User: The target is a translation elongation factor EFTu/EF1A C-terminal domain-containing protein from the Chryseobacterium group.

Target sequence: MKQPSHFKALINYYSTEKGGLVSPISTGFRAAFQFPFELQTYIGVHIFEEEDLIFPGDSATLDIALINADSFLDKLYTGMDFEISDNSGIIANGIITNVYS

Starting minibinder: DILEELKEKKYKIEIEIEIEPPGPFGFRYADVTFWVEINGELKEWDIEVLLPPDEYEEDDDYDELYELFFKKAEKLVKKYIERQ

Structure prediction before any mutation:
């Protein structure tokens, strides 16, 4: 059973030439989320339609489930921006559009 | 005749699947490498794919996983072509 989503966000993935994604991503993609005023990053699992793919340079609205972030969840709010990174650097930015209770 | 072959553009897909060991949070992933040749141009994509819950065991379901990822590869090719 997959973990329930914590929020929905509009995310802009950087193109490969801009140092972002190098391959398309499928649902379940894991990467580090950095939120304002919070030093700790959280691994976020991307949740969207199983048959869909997100390509480098795409924008998408999708659900995110954060791992080990229970103490931070109360701080999430609609309109909060964030960055997403992997081992190669920052690969995306996004804005929370809906917080699930 | 050459023109007809060009109109019937074909692609070649090879995939390699490696199932990750079960993780501590119950998520199961496959590391899938897609080698896709389109018009003589080779593309290699490494995609981590989340496995459907409770439906796949590593050794017992390989043929079903191969068919699933092959369909995903065909969708990947279609979307790549549409974006050119």
């Amino acid at each position: 059973m997959k973990q329930p989503s914590h929020f929905k966000a509009l995310i802009n993935y950087y193109s490969t030439e801009k140092g972002g994604l190098v391959s398309p991503i499928s649902t379940g993609f894991r990467a580090a989320f950095q939120f304002p005023f919070e030093l700790q990053t959280y691994i976020g699992v991307h949740i969207f339609e199983e048959e869909d793919l997100i390509f480098p340079g795409d924008s998408a609205t999708l659900d995110i489930a954060l791992i080990n972030a229970d103490s931070f969840l109360d701080k999430l709010y609609t309109g909060m921006d964030f960055e997403i990174s992997d081992n190669s650097g920052i690969i995306a930015n996004g804005i929370i559009t809906n917080v699930y209770s | 005749d050459i023109l007809e072959e060009l109109k019937e553009k074909k692609y070649k897909i090879e995939i390699e699947i490696e199932i990750e060991p079960p993780g501590p949070f119950g998520f199961r992933y496959a590391d899938v490498t897609f080698w896709v040749e389109i018009n003589g141009e080779l593309k290699e994509w490494d995609i981590e794919v989340l496995l459907p819950p409770d439906e796949y065991e590593e050794d017992d379901d390989y043929d079903e996983l191969y068919e699933l990822f092959f369909k995903k590869a065909e969708k990947l090719v279609k979307k790549y072509i549409e974006r050119q």

Model: All structures and binding outcomes here are computed, not measured.

User: Is F27Q+Y29E+P53D in the binder harmful or helpful to the complex?

Model: Harmful, by prediction. Binder Y29 lies against target G28 and R30. E29 instead forms a salt bridge with that arginine, while binder E20 and E48 lose theirs, suggesting competition. Q27 only grazes target Q3, and D53 makes no lasting contact.

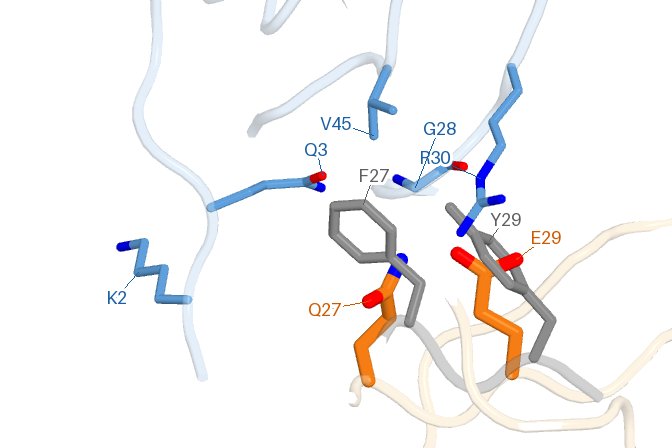
Y29E and F27Q near target Q3, G28 and R30, with old side chains gray, new ones orange and target residues blue. Dashes in these pictures mark polar contacts in a single prediction; the text counts only contacts that most of the models share.

User: Sort D46E+L51F+Y80Q into one of three bins: stronger binder, weaker binder, or no change.

Model: A much weaker binder, as modelled. Binder D46 has a backbone hydrogen bond with target S23, Y80 brushes target F55, and L51 has no steady partner. The candidate cannot be placed reliably, so the cause is unclear.

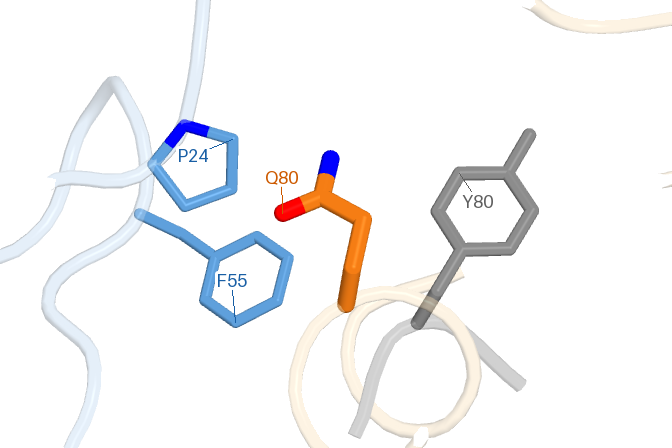
Y80Q overlaid on the earlier pose, beside target P24 and F55.

User: Thinking about I47V+V49I+R83I for the binder. Worth it?

Model: Probably, yes. A gain in binding is predicted. The pose shifts: the smaller V47 meets target I25 and S26 instead of P24, and binder E48 gains a backbone hydrogen bond with target S26, which I49 only skims. I83 keeps target F55 but loses the salt bridge to target D58. A better-seated strand may outweigh that loss. This becomes the template for further replacements.

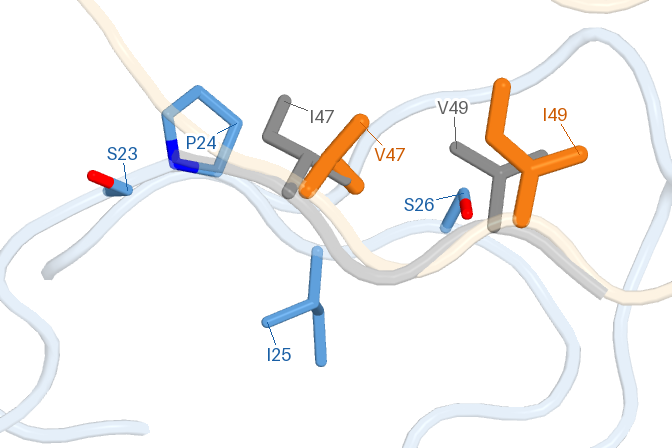
I47V and V49I beside target S23 through S26.

User: Is the Y29N+K72L+Y80I candidate going to bind the target worse?

Model: Yes, far worse in the prediction, with no dependable pose. It removes binder Y29's ring from target G28 and R30, Y80's ring from target P24, L53 and F55, and K72's charge from target E50. Any of these losses could matter.

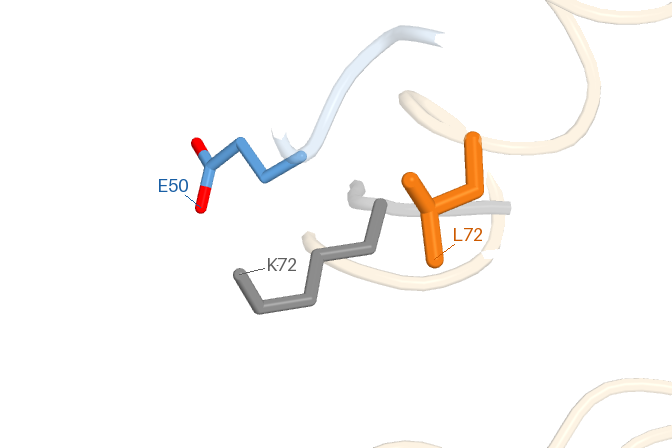
K72L overlaid on the earlier pose, near target E50.

User: Which direction does affinity move with E20Y+K75R?

Model: Sharply downward, as computed, and the placement becomes uncertain. In the template, binder E20 pairs with target R30 and K75 with target E51. Arginine keeps its position's charge while tyrosine does not, making E20Y the likelier cause.

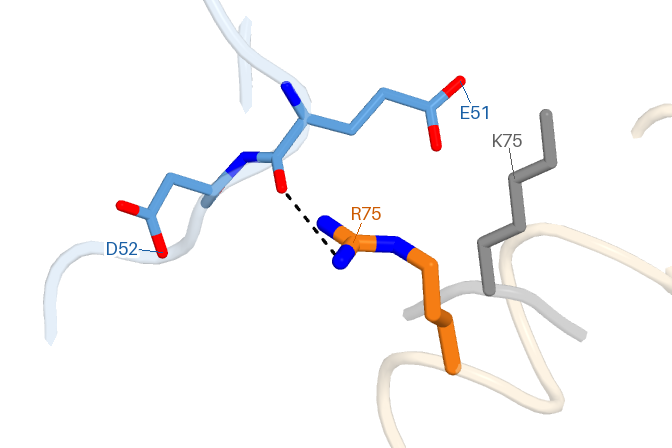
K75R beside target E51 and D52.

User: Is F25I+L50N+K79A harmful or helpful?

Model: Predicted to be very harmful. Binder F25 rests on target I67, L50 on target G28, and K79 on target L53 while pairing with target D52. Losing nonpolar surface and a charge together may be why no convincing complex emerges.

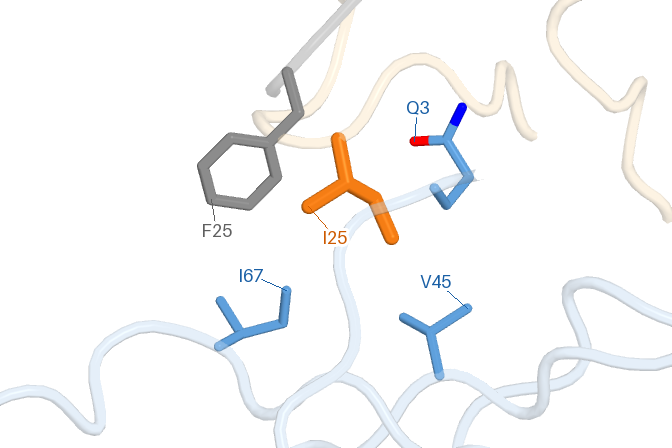
F25I near target Q3, V45 and I67.

User: Stronger, weaker or unchanged: where does Y29W+E48I+L50D belong?

Model: Much weaker, by prediction, with no trustworthy pose. I48 cannot keep binder E48's salt bridge to target R30. D50 puts a charge where leucine covers target G28, and W29 adds bulk at the same patch, so both may fit poorly.

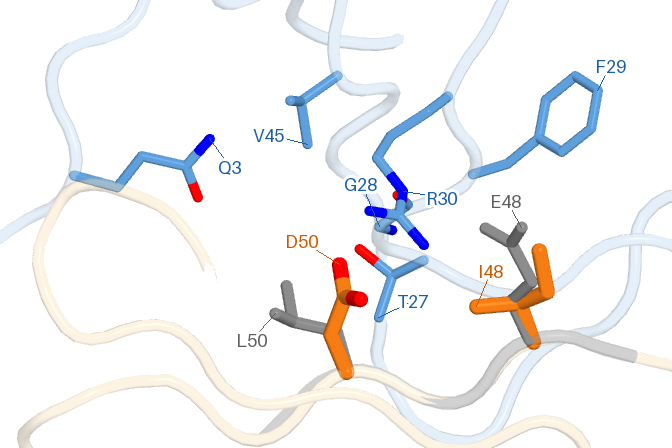
E48I and L50D overlaid on the earlier pose, near target T27 through R30.

User: Thinking about K10G+Y29F+I83R. Worth it?

Model: Probably, yes; tighter binding is expected. Without the hydroxyl, binder F29 gives up a hydrogen bond to target G28's backbone but adds packing on target V45, which may suit a nonpolar ring. R83 restores the salt bridge to target D58, and G10 is off the interface. Binder E48 also gains contact with target F29 and R30's backbone. The credit cannot be divided, and all three replacements enter the template.

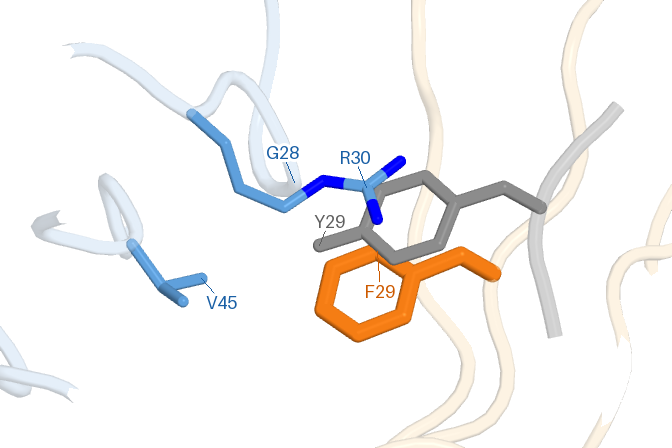
Y29F beside target G28, R30 and V45.

User: Is L50A+K72T going to bind worse?

Model: Yes, much worse, as modelled. Binder A50 keeps the backbone hydrogen bond with target T27 but loses leucine's packing on target T27 and G28. T72 touches target E51 without lysine's salt bridge. Backbone pairing apparently cannot make up for such losses.

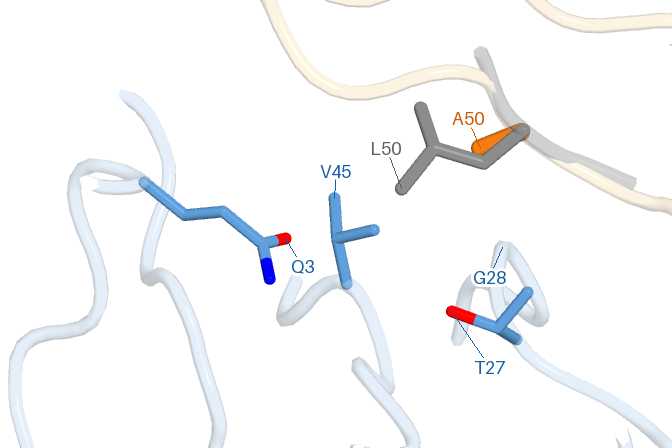
L50A near target T27, G28 and V45.

User: Which way does affinity move with F27K+K75D?

Model: Steeply downward, by prediction. Binder F27 nestles among target Q3, P4, V45 and I47, a largely nonpolar patch that lysine hardly engages. D75 loses contact with target E51, plausibly through charge repulsion.

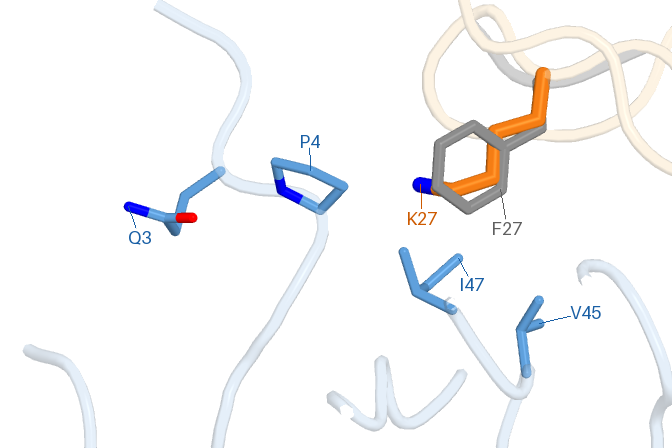
F27K near target Q3, P4, V45 and I47.

User: Does V47I+L50F+E57P harm or help the complex?

Model: It is predicted to harm it. Binder I47 keeps the same partners, P57 has none, and F50 extends to target V45 and I47. Binder E48 loses its packing on target F29, but the contacts do not clearly explain the decline.

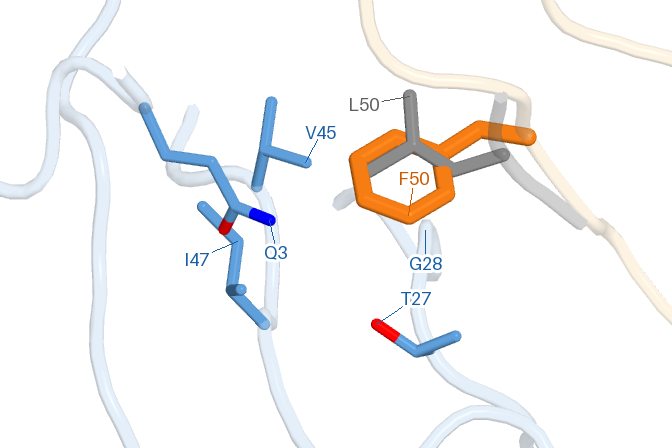
L50F beside target T27, G28, V45 and I47.

User: Sort F27L+L50I: stronger binder, weaker binder, or no change.

Model: A weaker binder, as computed. L27 retains target Q3 but loses target P4, V45 and I47. I50 still packs, though without the backbone hydrogen bond to target T27. Shape seems to matter as well as hydrophobicity.

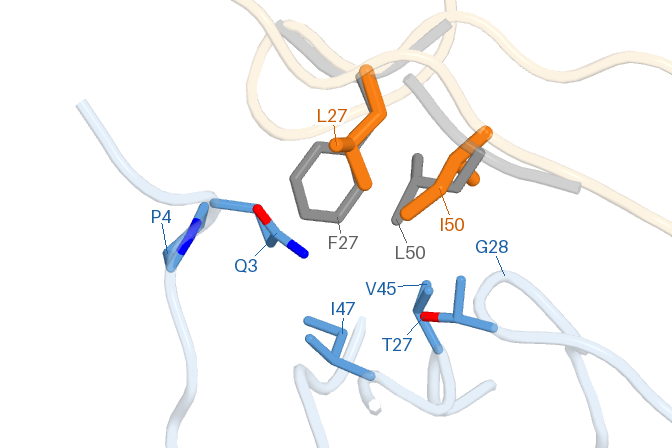
L50I and F27L near target P4, T27, V45 and I47.

User: Considering F25M+E48D. Worth it?

Model: Probably not; binding is predicted to fall. Binder M25 only skims target P4, A65, L66 and I67, where phenylalanine packs. D48 keeps the salt bridge to target R30 but, perhaps being too short, misses that residue's backbone and target F29.

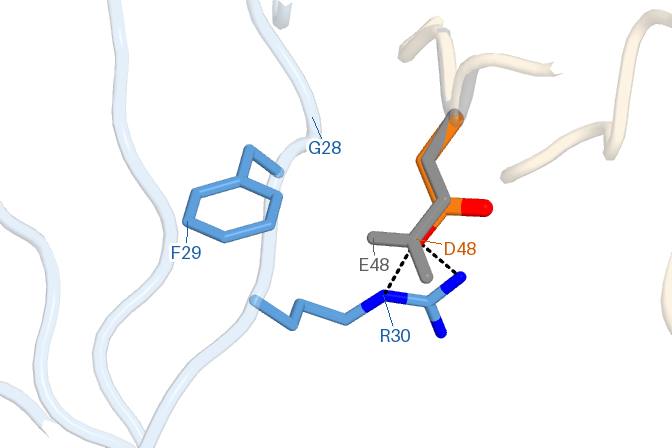
E48D beside target G28, F29 and R30.

User: Will D31H+I38E bind worse?

Model: No, about equally in the prediction. Binder D31 only brushes target R30, and neither new side chain makes steady contact, which may explain the tolerance. The template stays as it is.

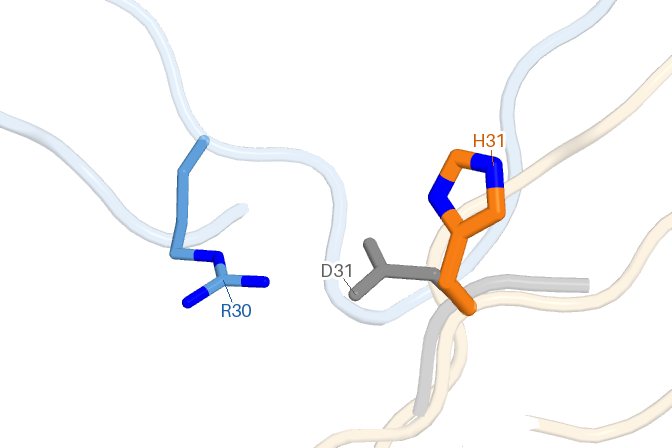
D31H near target R30.

User: Where does affinity go with F25Q+F27N+L76A?

Model: Far downward, as modelled. The polar Q25 and N27 abandon the nonpolar surface around target P4, V45, I47 and I67. Binder L76 packs against target S26, D52 and L53, whereas alanine scarcely reaches the last. The pose shifts, probably because both regions lose their grip.

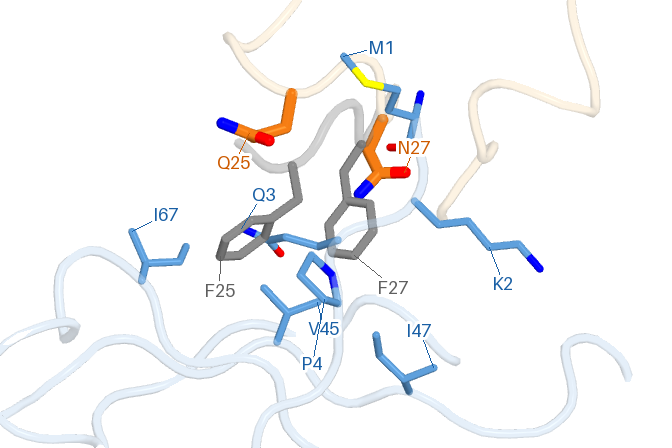
F25Q and F27N near target P4, V45, I47 and I67.

User: Is W45V+K72M harmful or helpful?

Model: Helpful, by prediction. Binder V45 keeps target P24 but releases target S23. M72 trades a salt bridge with target E51 for packing against target E50. These contacts offer no clear reason for the gain. Both replacements join the template.

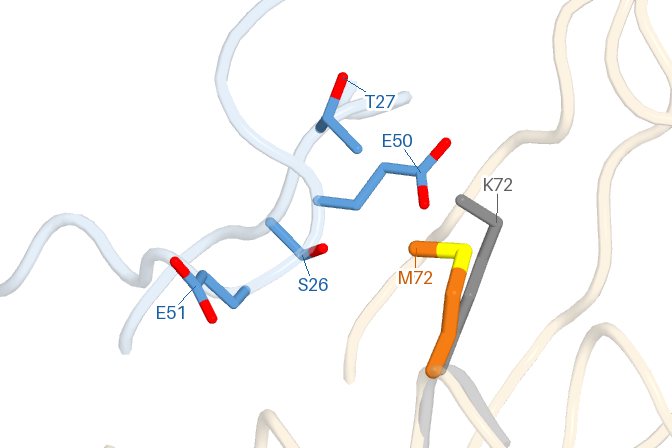
K72M near target S26, T27, E50 and E51.

User: Which bin for D46G+L50V+M72Q: stronger, weaker or unchanged?

Model: Weaker, as computed. Binder G46 and V50 keep their predecessors' contacts, while Q72 moves from target E50 to E51. Glycine may loosen the strand, but the contacts leave the cause open.

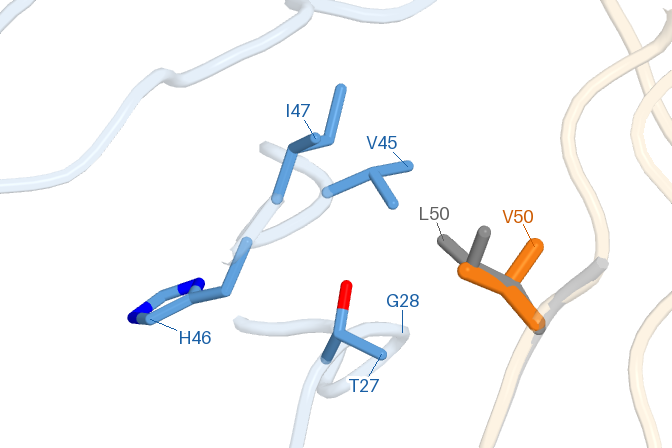
L50V near target T27, G28, V45 and I47.

User: Thinking about E20R+K79L. Worth it?

Model: Probably not; a large drop in binding is expected, with no reliable pose. Binder R20 puts a positive charge where glutamate pairs with target R30, and L79 cannot form lysine's salt bridge to target D52. Poorer charge matching is a plausible cause.

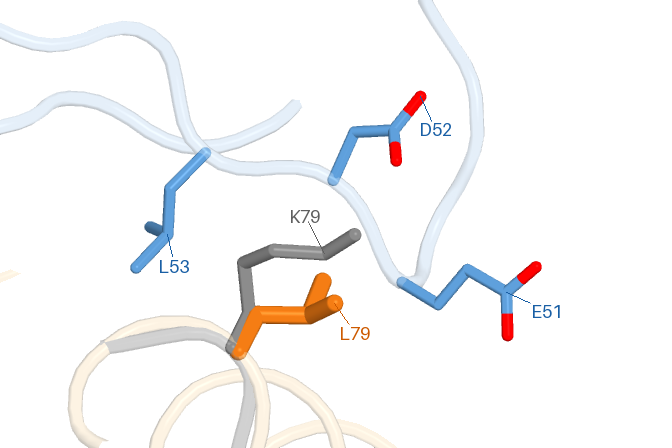
K79L overlaid on the earlier pose, beside target E51, D52 and L53.

User: Is E55D+Y80I going to bind worse?

Model: Yes, far worse by prediction, and no credible complex forms. D55 retains the negative charge that binder E55 holds near target E50. I80 removes the ring resting on target P24 and F55, which seems the more damaging change, though it is never tested alone.

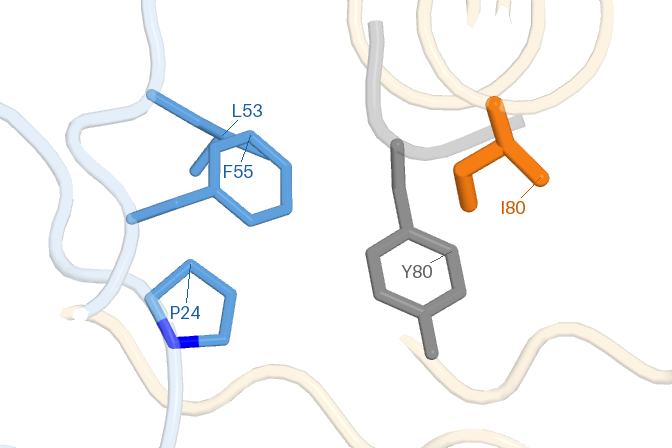
Y80I overlaid on the earlier pose, beside target P24, L53 and F55.

User: Which candidate ranks best overall?

Model: The template carrying K10G+Y29F+W45V+I47V+V49I+K72M, predicted to bind far better than the start.

Its sequence: DILEELKEKGYKIEIEIEIEPPGPFGFRFADVTFWVEINGELKEVDVEILLPPDEYEEDDDYDELYELFFKMAEKLVKKYIERQ

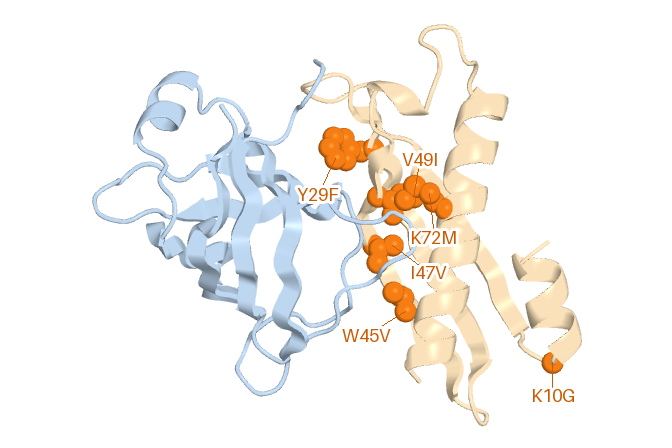
The final complex, with the target pale blue, the binder pale orange and side chains that differ from the start as orange spheres.

User: What does this target want from a binder?

Model: Since replacements come in groups, preferences at single positions are inferences. The predictions favor phenylalanines at binder 25, 27 and 29, covering the surface around target P4, G28, V45, I47 and A65. They favor leucine at binder 50 against target T27 and G28, and binder L76 and Y80 on the patch around target P24, L53 and F55. Valines at binder 45 and 47 and methionine at 72 fit well.

They also favor matched charges: binder E20 and E48 at target R30, binder K79 at target D52, and binder R83 at target D58. They argue against removing the charges at binder 20, 48 and 79, making 75 acidic, giving up the rings at 25, 27, 29 or 80, and swapping L50 even for another hydrophobic residue.